Binder variants against a bacterial glycosyltransferase subfamily 4-like N-terminal domain-containing protein

Target sequence: MPGTNILYVITKLELGGAQKQALSLMRHLNKEEYKIFLFTAFNGLLMDEALAISGITVKRSRFIERPISPLKDLLALFEIYGFIKEKQIDIVHTHSSKAGIIGRLAARLAGVKIIIHTVHGWSFNDRACSIYGWKDGSGVLPTG

Starting minibinder: QYIKIYAEDRGDYLEIEIEYRDPDGKLIASPDEIPEDELRRLQKEILRIVAEYLEGFDLSDFVIYFDYYKKKQ

Folding the sequences together gives this model.
């Protein structure tokens, strides 16, 4: 069974440019080389568009949501972790702030070797280093 | 507008961050619409980096700037 399993984690499929771009990426991936999975909130204005994409599997979660909810966020973490192990995910690609935190943590706990995150934050440049550890192109990498 | 791809070999895993920036270098939360052919080119470049990592190539010295540019005219 050749192929690479990619999981996209998007907090909610709201009507927005970032969500449309993510769906476009999934639509254009070669489905003979990649198995595409999407983990996202149960509802969203772009959900019907996502469900219409041929060759992807959509997992709709009752726990992941935009508002901070520690119990639901912890349940979402376990849900993503279990999905990664069940589907043997090779690459996790997260979109948005909450999916970026919870999805990357789940991917690291599950031993995923390739973690991709697309930054969508308006103020991420101001405080991103203090929250996620610093990486700034001005110095390339602080450690040589 | 351009897209900065920052990739770091963490030893046991590869981490890639994709950033949309304006010409002054500031992060854009809602970038202008990317033409579909440029979006596919970006995706191919990311997957090429992933493939090189999985083949064992040493990626320790890279920050890759991927210039997406809206066509002038």
């Amino acid at each position: 069974m050749p192929g690479t399993n990619i999981l996209y984690v998007i907090t909610k499929l709201e009507l927005g440019g970032a969500q449309k771009q993510a769906l476009s990426l999934m639509r254009h991936l070669n489905k003979e080389e990649y198995k595409i999975f999407l983990f996202t909130a149960f509802n969203g204005l772009l959900m019907d568009e996502a469900l219409a994409i041929s060759g992807i599997t959509v997992k709709r979660s009752r726990f992941i949501e935009r508002p901070i909810s520690p119990l639901k966020d912890l349940l979402a973490l376990f849900e993503i972790y279990g999905f990664i192990k069940e589907k043997q995910i090779d690459i996790v690609h997260t979109h948005s702030s909450k999916a970026g935190i919870i999805g990357r943590l789940a991917a690291r706990l599950a031993g995923v070797k390739i973690i991709i995150h697309t930054v969508h934050g308006w103020s991420f440049n101001d405080r991103a280093c203090s929250i996620y550890g610093w990486k700034d192109g001005s110095g390339v990498l602080p450690t040589g | 507008q351009y897209i900065k791809i920052y990739a770091e070999d963490r030893g046991d895993y590869l981490e890639i961050e994709i950033e949309y920036r304006d010409p002054d270098g500031k992060l854009i939360a809602s970038p202008d619409e990317i033409p579909e052919d440029e979006l596919r080119r970006l995706q191919k470049e990311i997957l090429r980096i992933v493939a090189e990592y999985l083949e064992g190539f040493d990626l320790s010295d890279f920050v890759i700037y991927f210039d997406y540019y809206k066509k002038k005219q």

All structures and outcomes here were computed rather than measured, and experiments might show different effects on binding.

The first variant replaced K with R at binder position 4 and Y with F at position 13, and predicted binding was essentially unchanged. Loop residue 13 lost its hydrogen bond to target R108 but still lay against R108, K113 and I115, suggesting that the ring mattered more than the hydroxyl. Position 4, in the first strand, hardly reached the target either way. The starting design remained the incumbent.

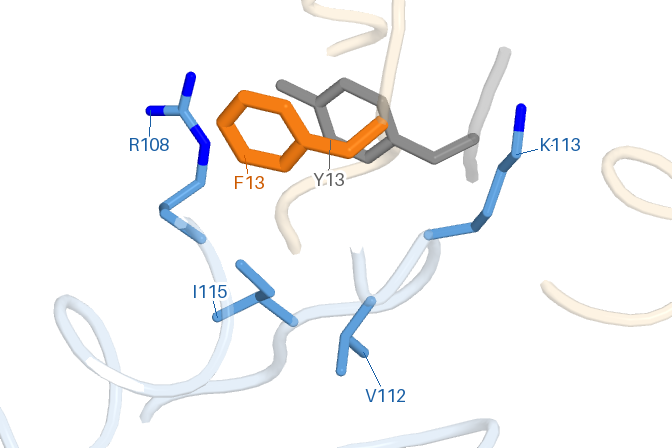
Y to F at position 13 near target R108, K113 and I115, with the old side chain gray, the new one orange and target residues blue. These views use one predicted model apiece and draw its polar contacts as dashes; the description keeps to bonds found in a majority of the models.

E to V at position 17, with L to R at position 54, was predicted to bind better and became the incumbent. On the helix, R54 preserved the contact with target I114 and added a hydrogen bond to target T4. In the second strand, which paired with the target, V17 only grazed target H117 and V119, though valine generally suits strands. Either replacement could have been responsible.

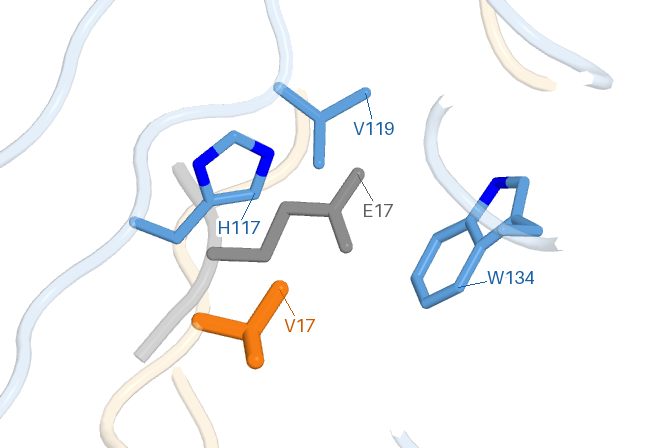
E to V at position 17, with target H117, V119 and W134.

A to G at position 29 and R to P at position 54 underperformed in silico and were dropped. Loop residue 29 stayed marginal, but P54 lost hold of target T4 and I114, and binder Y53 also left I114. Proline lacks a backbone NH and may have disturbed the helix.

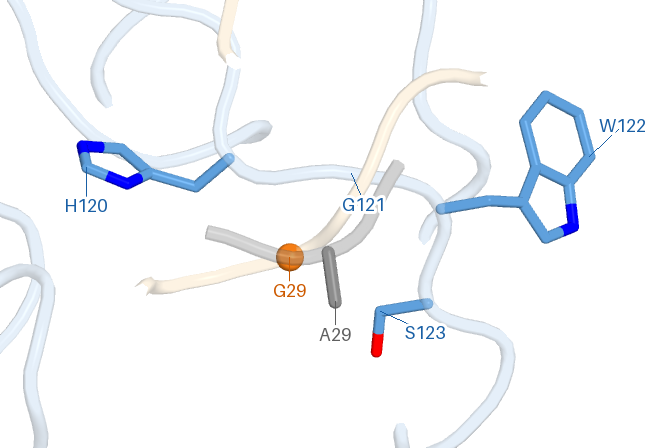
A to G at position 29, beside target H120, G121 and W122.

Replacing L with N at position 14 and Y with L at position 20 left the binder less likely to bind, by the model. N14 kept the backbone pairing with target K113 and I115, while L20 exchanged a hydrogen bond to target Q21 for a backbone one to V119. The binder shifted and lost polar links to target R104 and H28. Neither replacement was kept.

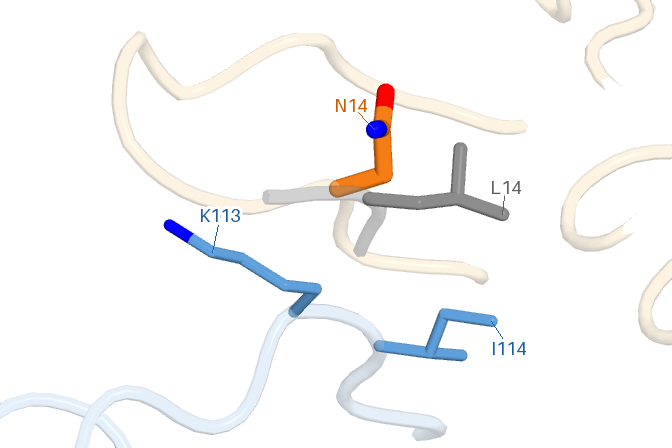
L to N at position 14, with target K113 and I114.

E to S at position 15, on its own, outperformed the incumbent in silico and took its place. This strand residue gave up a salt bridge to target R104 and now merely brushed I115, while binder S30 gained a backbone hydrogen bond to target H120. Perhaps the smaller side chain let the binder settle better along the target strand.

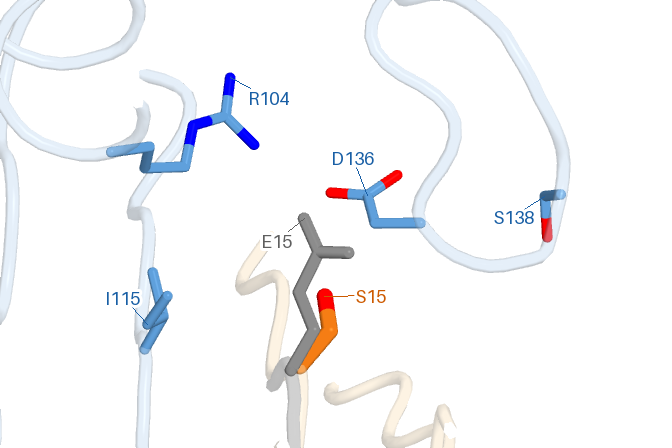
E to S at position 15, among target R104, I115, D136 and S138.

I to F at position 16, together with Y to F at position 20, was expected to hurt badly and was discarded. F16 retained the strand pairing and the contact with target I116. F20, lacking the hydroxyl, lost the hydrogen bond to target Q21 and rested on T118, and binder S30 came off target H120. Extra bulk at 16 or the missing hydroxyl could have caused the shift in pose.

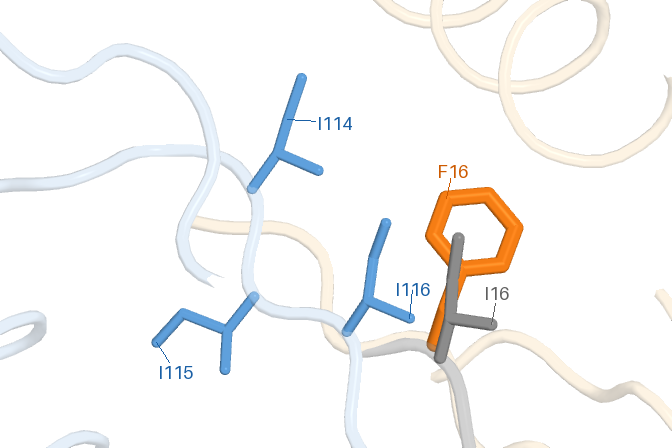
I to F at position 16, against target I114, I115 and I116.

Y to F at position 53 made no appreciable predicted difference, so the incumbent stood. Both rings sat on target I114, suggesting that this helix position had little need of a hydroxyl.

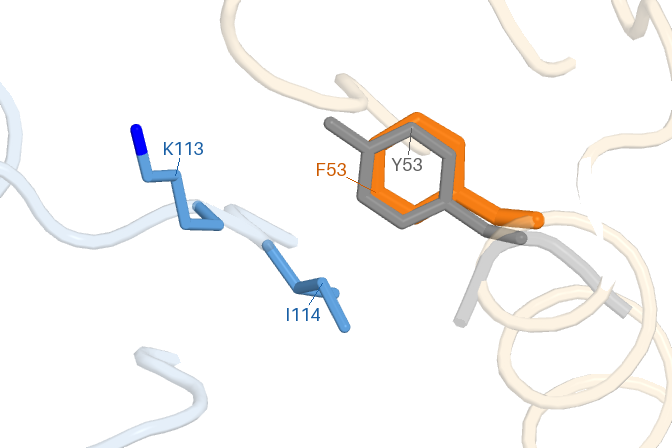
Y to F at position 53, next to target K113 and I114.

The next variant restored both glutamates, S to E at position 15 and V to E at position 17, and was predicted to bind worse. The salt bridge to target R104 returned and E17 leaned on target V119, but binder S30 lost its grip on target H120. Consistent with the earlier result at 15, the ion pair apparently did not repay that loss. S15 and V17 stayed.

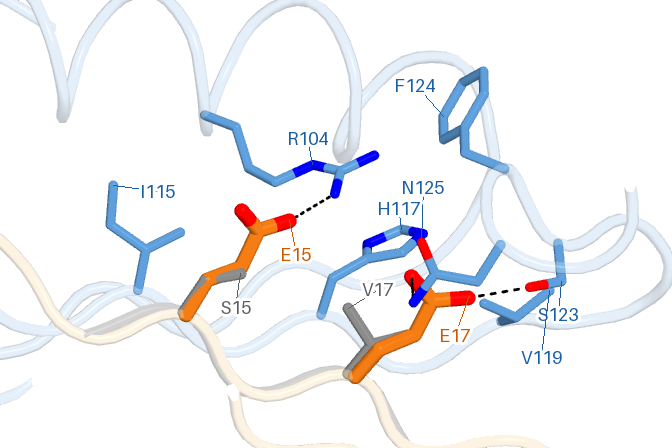
S to E at position 15 and V to E at position 17 near target R104, H117 and V119, with the old binder laid onto the new pose.

With R to H at position 10 and V to Y at position 17, the model saw binding as about equally likely, and neither was adopted. Loop residue 10 had no lasting contact in either form. Y17 settled against target H117, so there seemed to be room for a ring, without evident benefit.

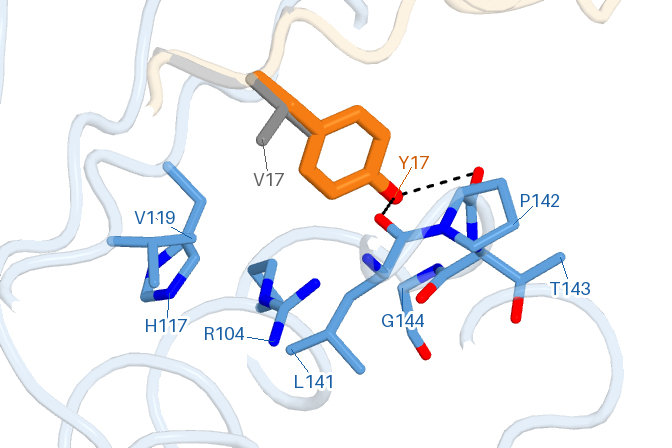
V to Y at position 17, with target residues including R104, H117 and V119.

L to M at position 39 and Q to E at position 43, both on the helix, underperformed by a wide margin in silico and were rejected. M39 spread from target L25 to Q21 and S24 as well. E43, however, lost the hydrogen bonds that glutamine had made to target Y8 and the L25 backbone, and binder S30 again left target H120. A carboxylate cannot donate to a backbone carbonyl as an amide can, which may explain the damage.

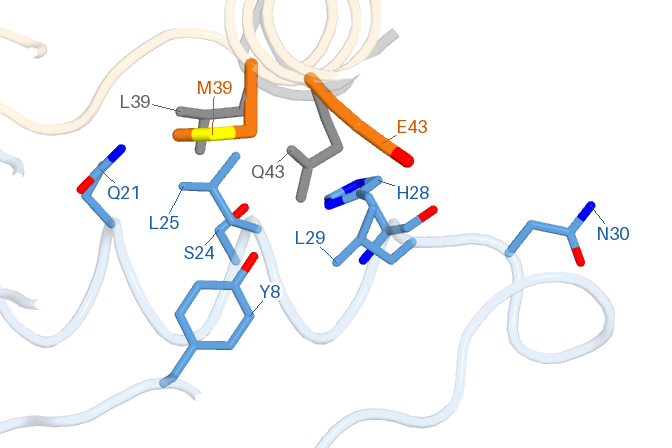
L to M at position 39 and Q to E at position 43, facing target Y8, Q21, S24, L25, H28 and L29.

I to V at position 46 was predicted to be neutral and was not retained. The smaller helix residue met target I116 more fully as the pose shifted, while the backbone bond from binder S30 to target H120 disappeared. These effects may have offset each other.

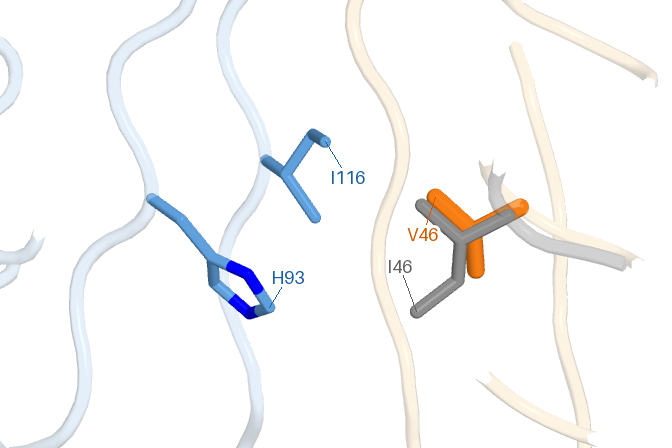
I to V at position 46, near target H93 and I116.

Predicted binding also held level with R to N at position 10 and L to I at position 47, leaving the incumbent in place. Residue 10 remained clear of the target. On the helix, I47 touched target L29 in addition to Y34, to no apparent advantage.

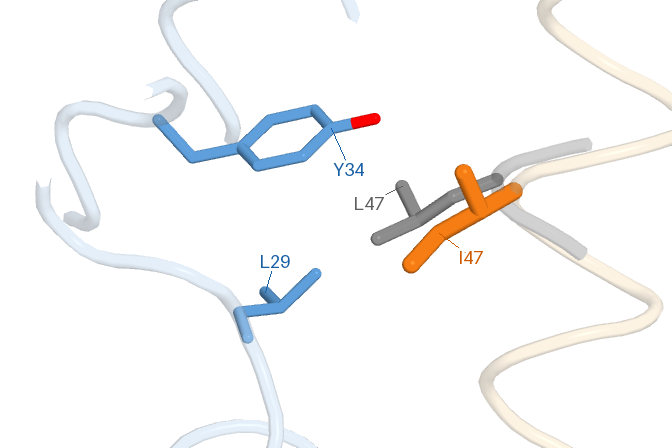
L to I at position 47, with target L29 and Y34.

D to E at position 12, with L to M at position 47, was more likely to bind, by the model, and became the incumbent. The longer acid in the loop switched its salt bridge from target R108 to K113. M47 contacted target L29 and Y34, and binder L42 and Q43 gained contacts with target L25 and H28, respectively. Isoleucine had reached L29 too, so that contact alone seemed insufficient. Flexible methionine may have seated the helix better, but its contribution could not be separated from that of E12.

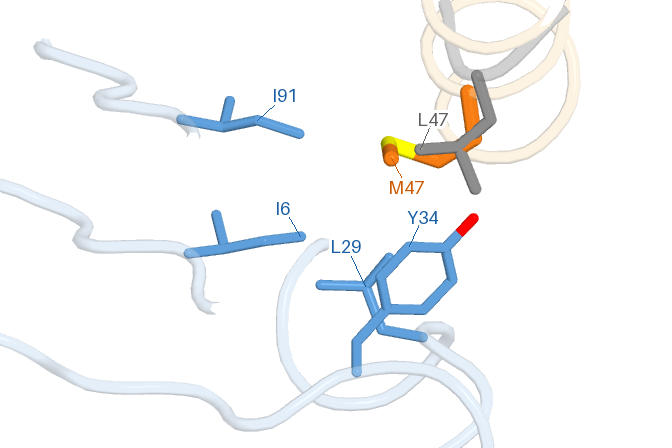
L to M at position 47, among target I6, L29, Y34 and I91.

Y to K at position 13 and I to V at position 18 were expected to hurt, and neither was carried forward. K13 gave up the ring's packing on target R108 and I115 and put a positive charge near R108, a plausible source of repulsion. Binder E12 also lost its salt bridge. In the strand, V18 kept the backbone bonds to target H117 and V119 and the contact with T118.

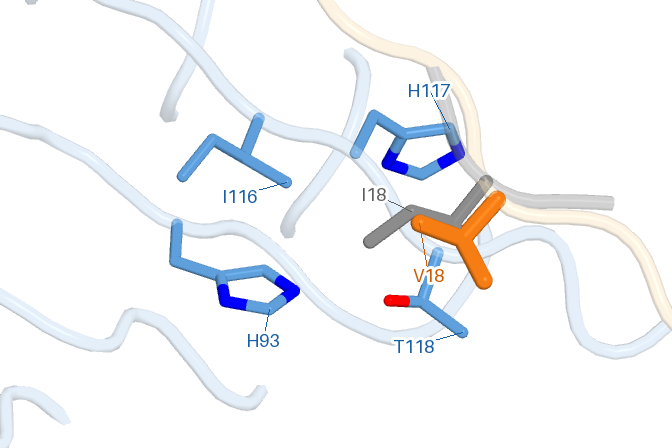
I to V at position 18, with target H93, I116, H117 and T118.

L to M at position 39, now alone, performed on a par with the incumbent in silico and was not kept. Methionine again covered target Q21, S24 and L25, while binder E12 lost its salt bridge. This tolerance pointed to E43 as the likelier culprit in the earlier pair, although the background now differed.

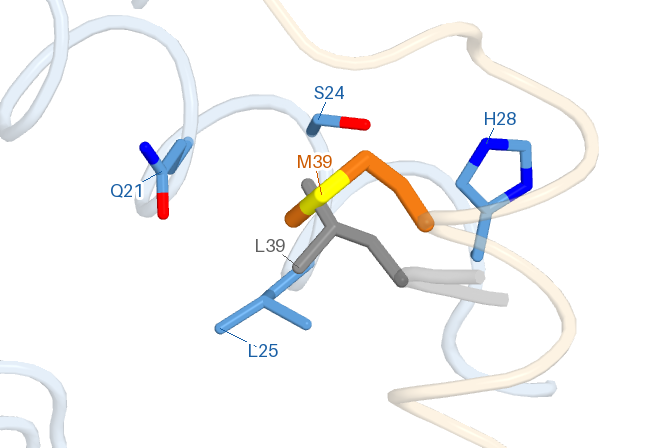
L to M at position 39, beside target Q21, S24, L25 and H28.

L to N at position 14, also alone, was predicted to bind far worse and was dropped. The pose shifted, the backbone bonds to target K113 and I115 vanished, and binder E12 lost its salt bridge. Asparagine is polar and a poor strand former, so it may have destabilized this segment. The pairing had survived in the earlier N14 variant, so its loss cannot explain both results.

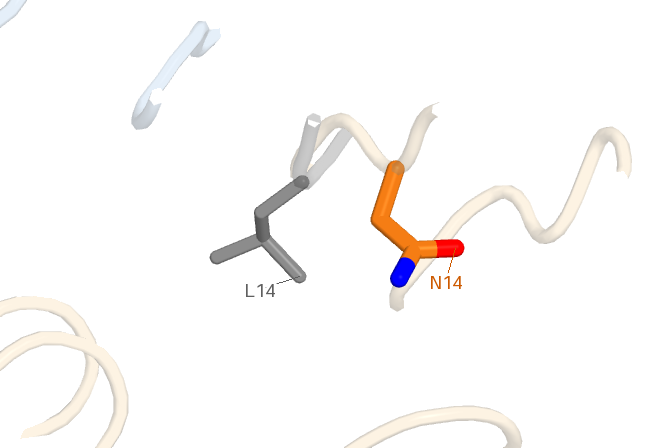
L to N at position 14, with the old binder laid onto the new pose and no target residue close enough to draw.

The best design overall carried E12, S15, V17, M47 and R54. It was predicted to bind far better than the start, with a confidently modelled interface.

Final sequence: QYIKIYAEDRGEYLSIVIEYRDPDGKLIASPDEIPEDELRRLQKEIMRIVAEYREGFDLSDFVIYFDYYKKKQ

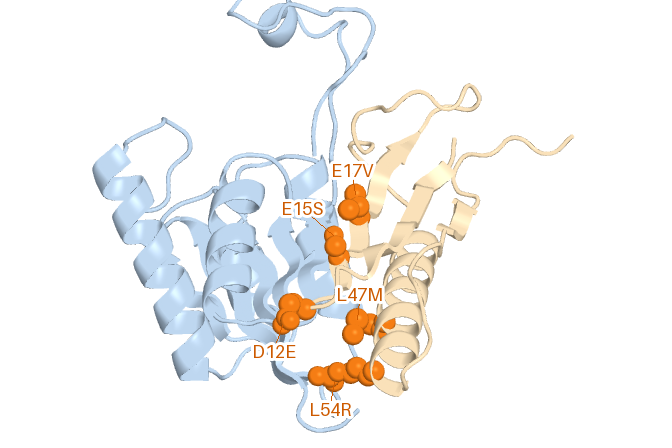
The final complex, target pale blue and binder pale orange, with side chains that differ from the start as orange spheres.

For this target, the predictions favored a binder strand with hydrophobic residues at 14, 16 and 18, its backbone paired with target K113, I115, H117 and V119. They preferred serine to glutamate at 15, accepted valine or tyrosine at 17, and tended to reward poses holding binder S30 against target H120. The best design also had an acid at 12 and a ring at 13 near target K113 and R108, and binder Y20 bonded to target Q21.

Along the helix, the model favored glutamine at 43 for target Y8 and the L25 backbone, hydrophobic side chains at 39 and 47 facing target Q21, L29 and Y34, and a ring at 53 on target I114, with binder R54 reaching target T4. The clearest replacement to avoid was asparagine at 14. Glutamate at 43, lysine at 13, proline at 54, phenylalanine at 16 and loss of tyrosine at 20 were also suspect, though each was tested only alongside another replacement.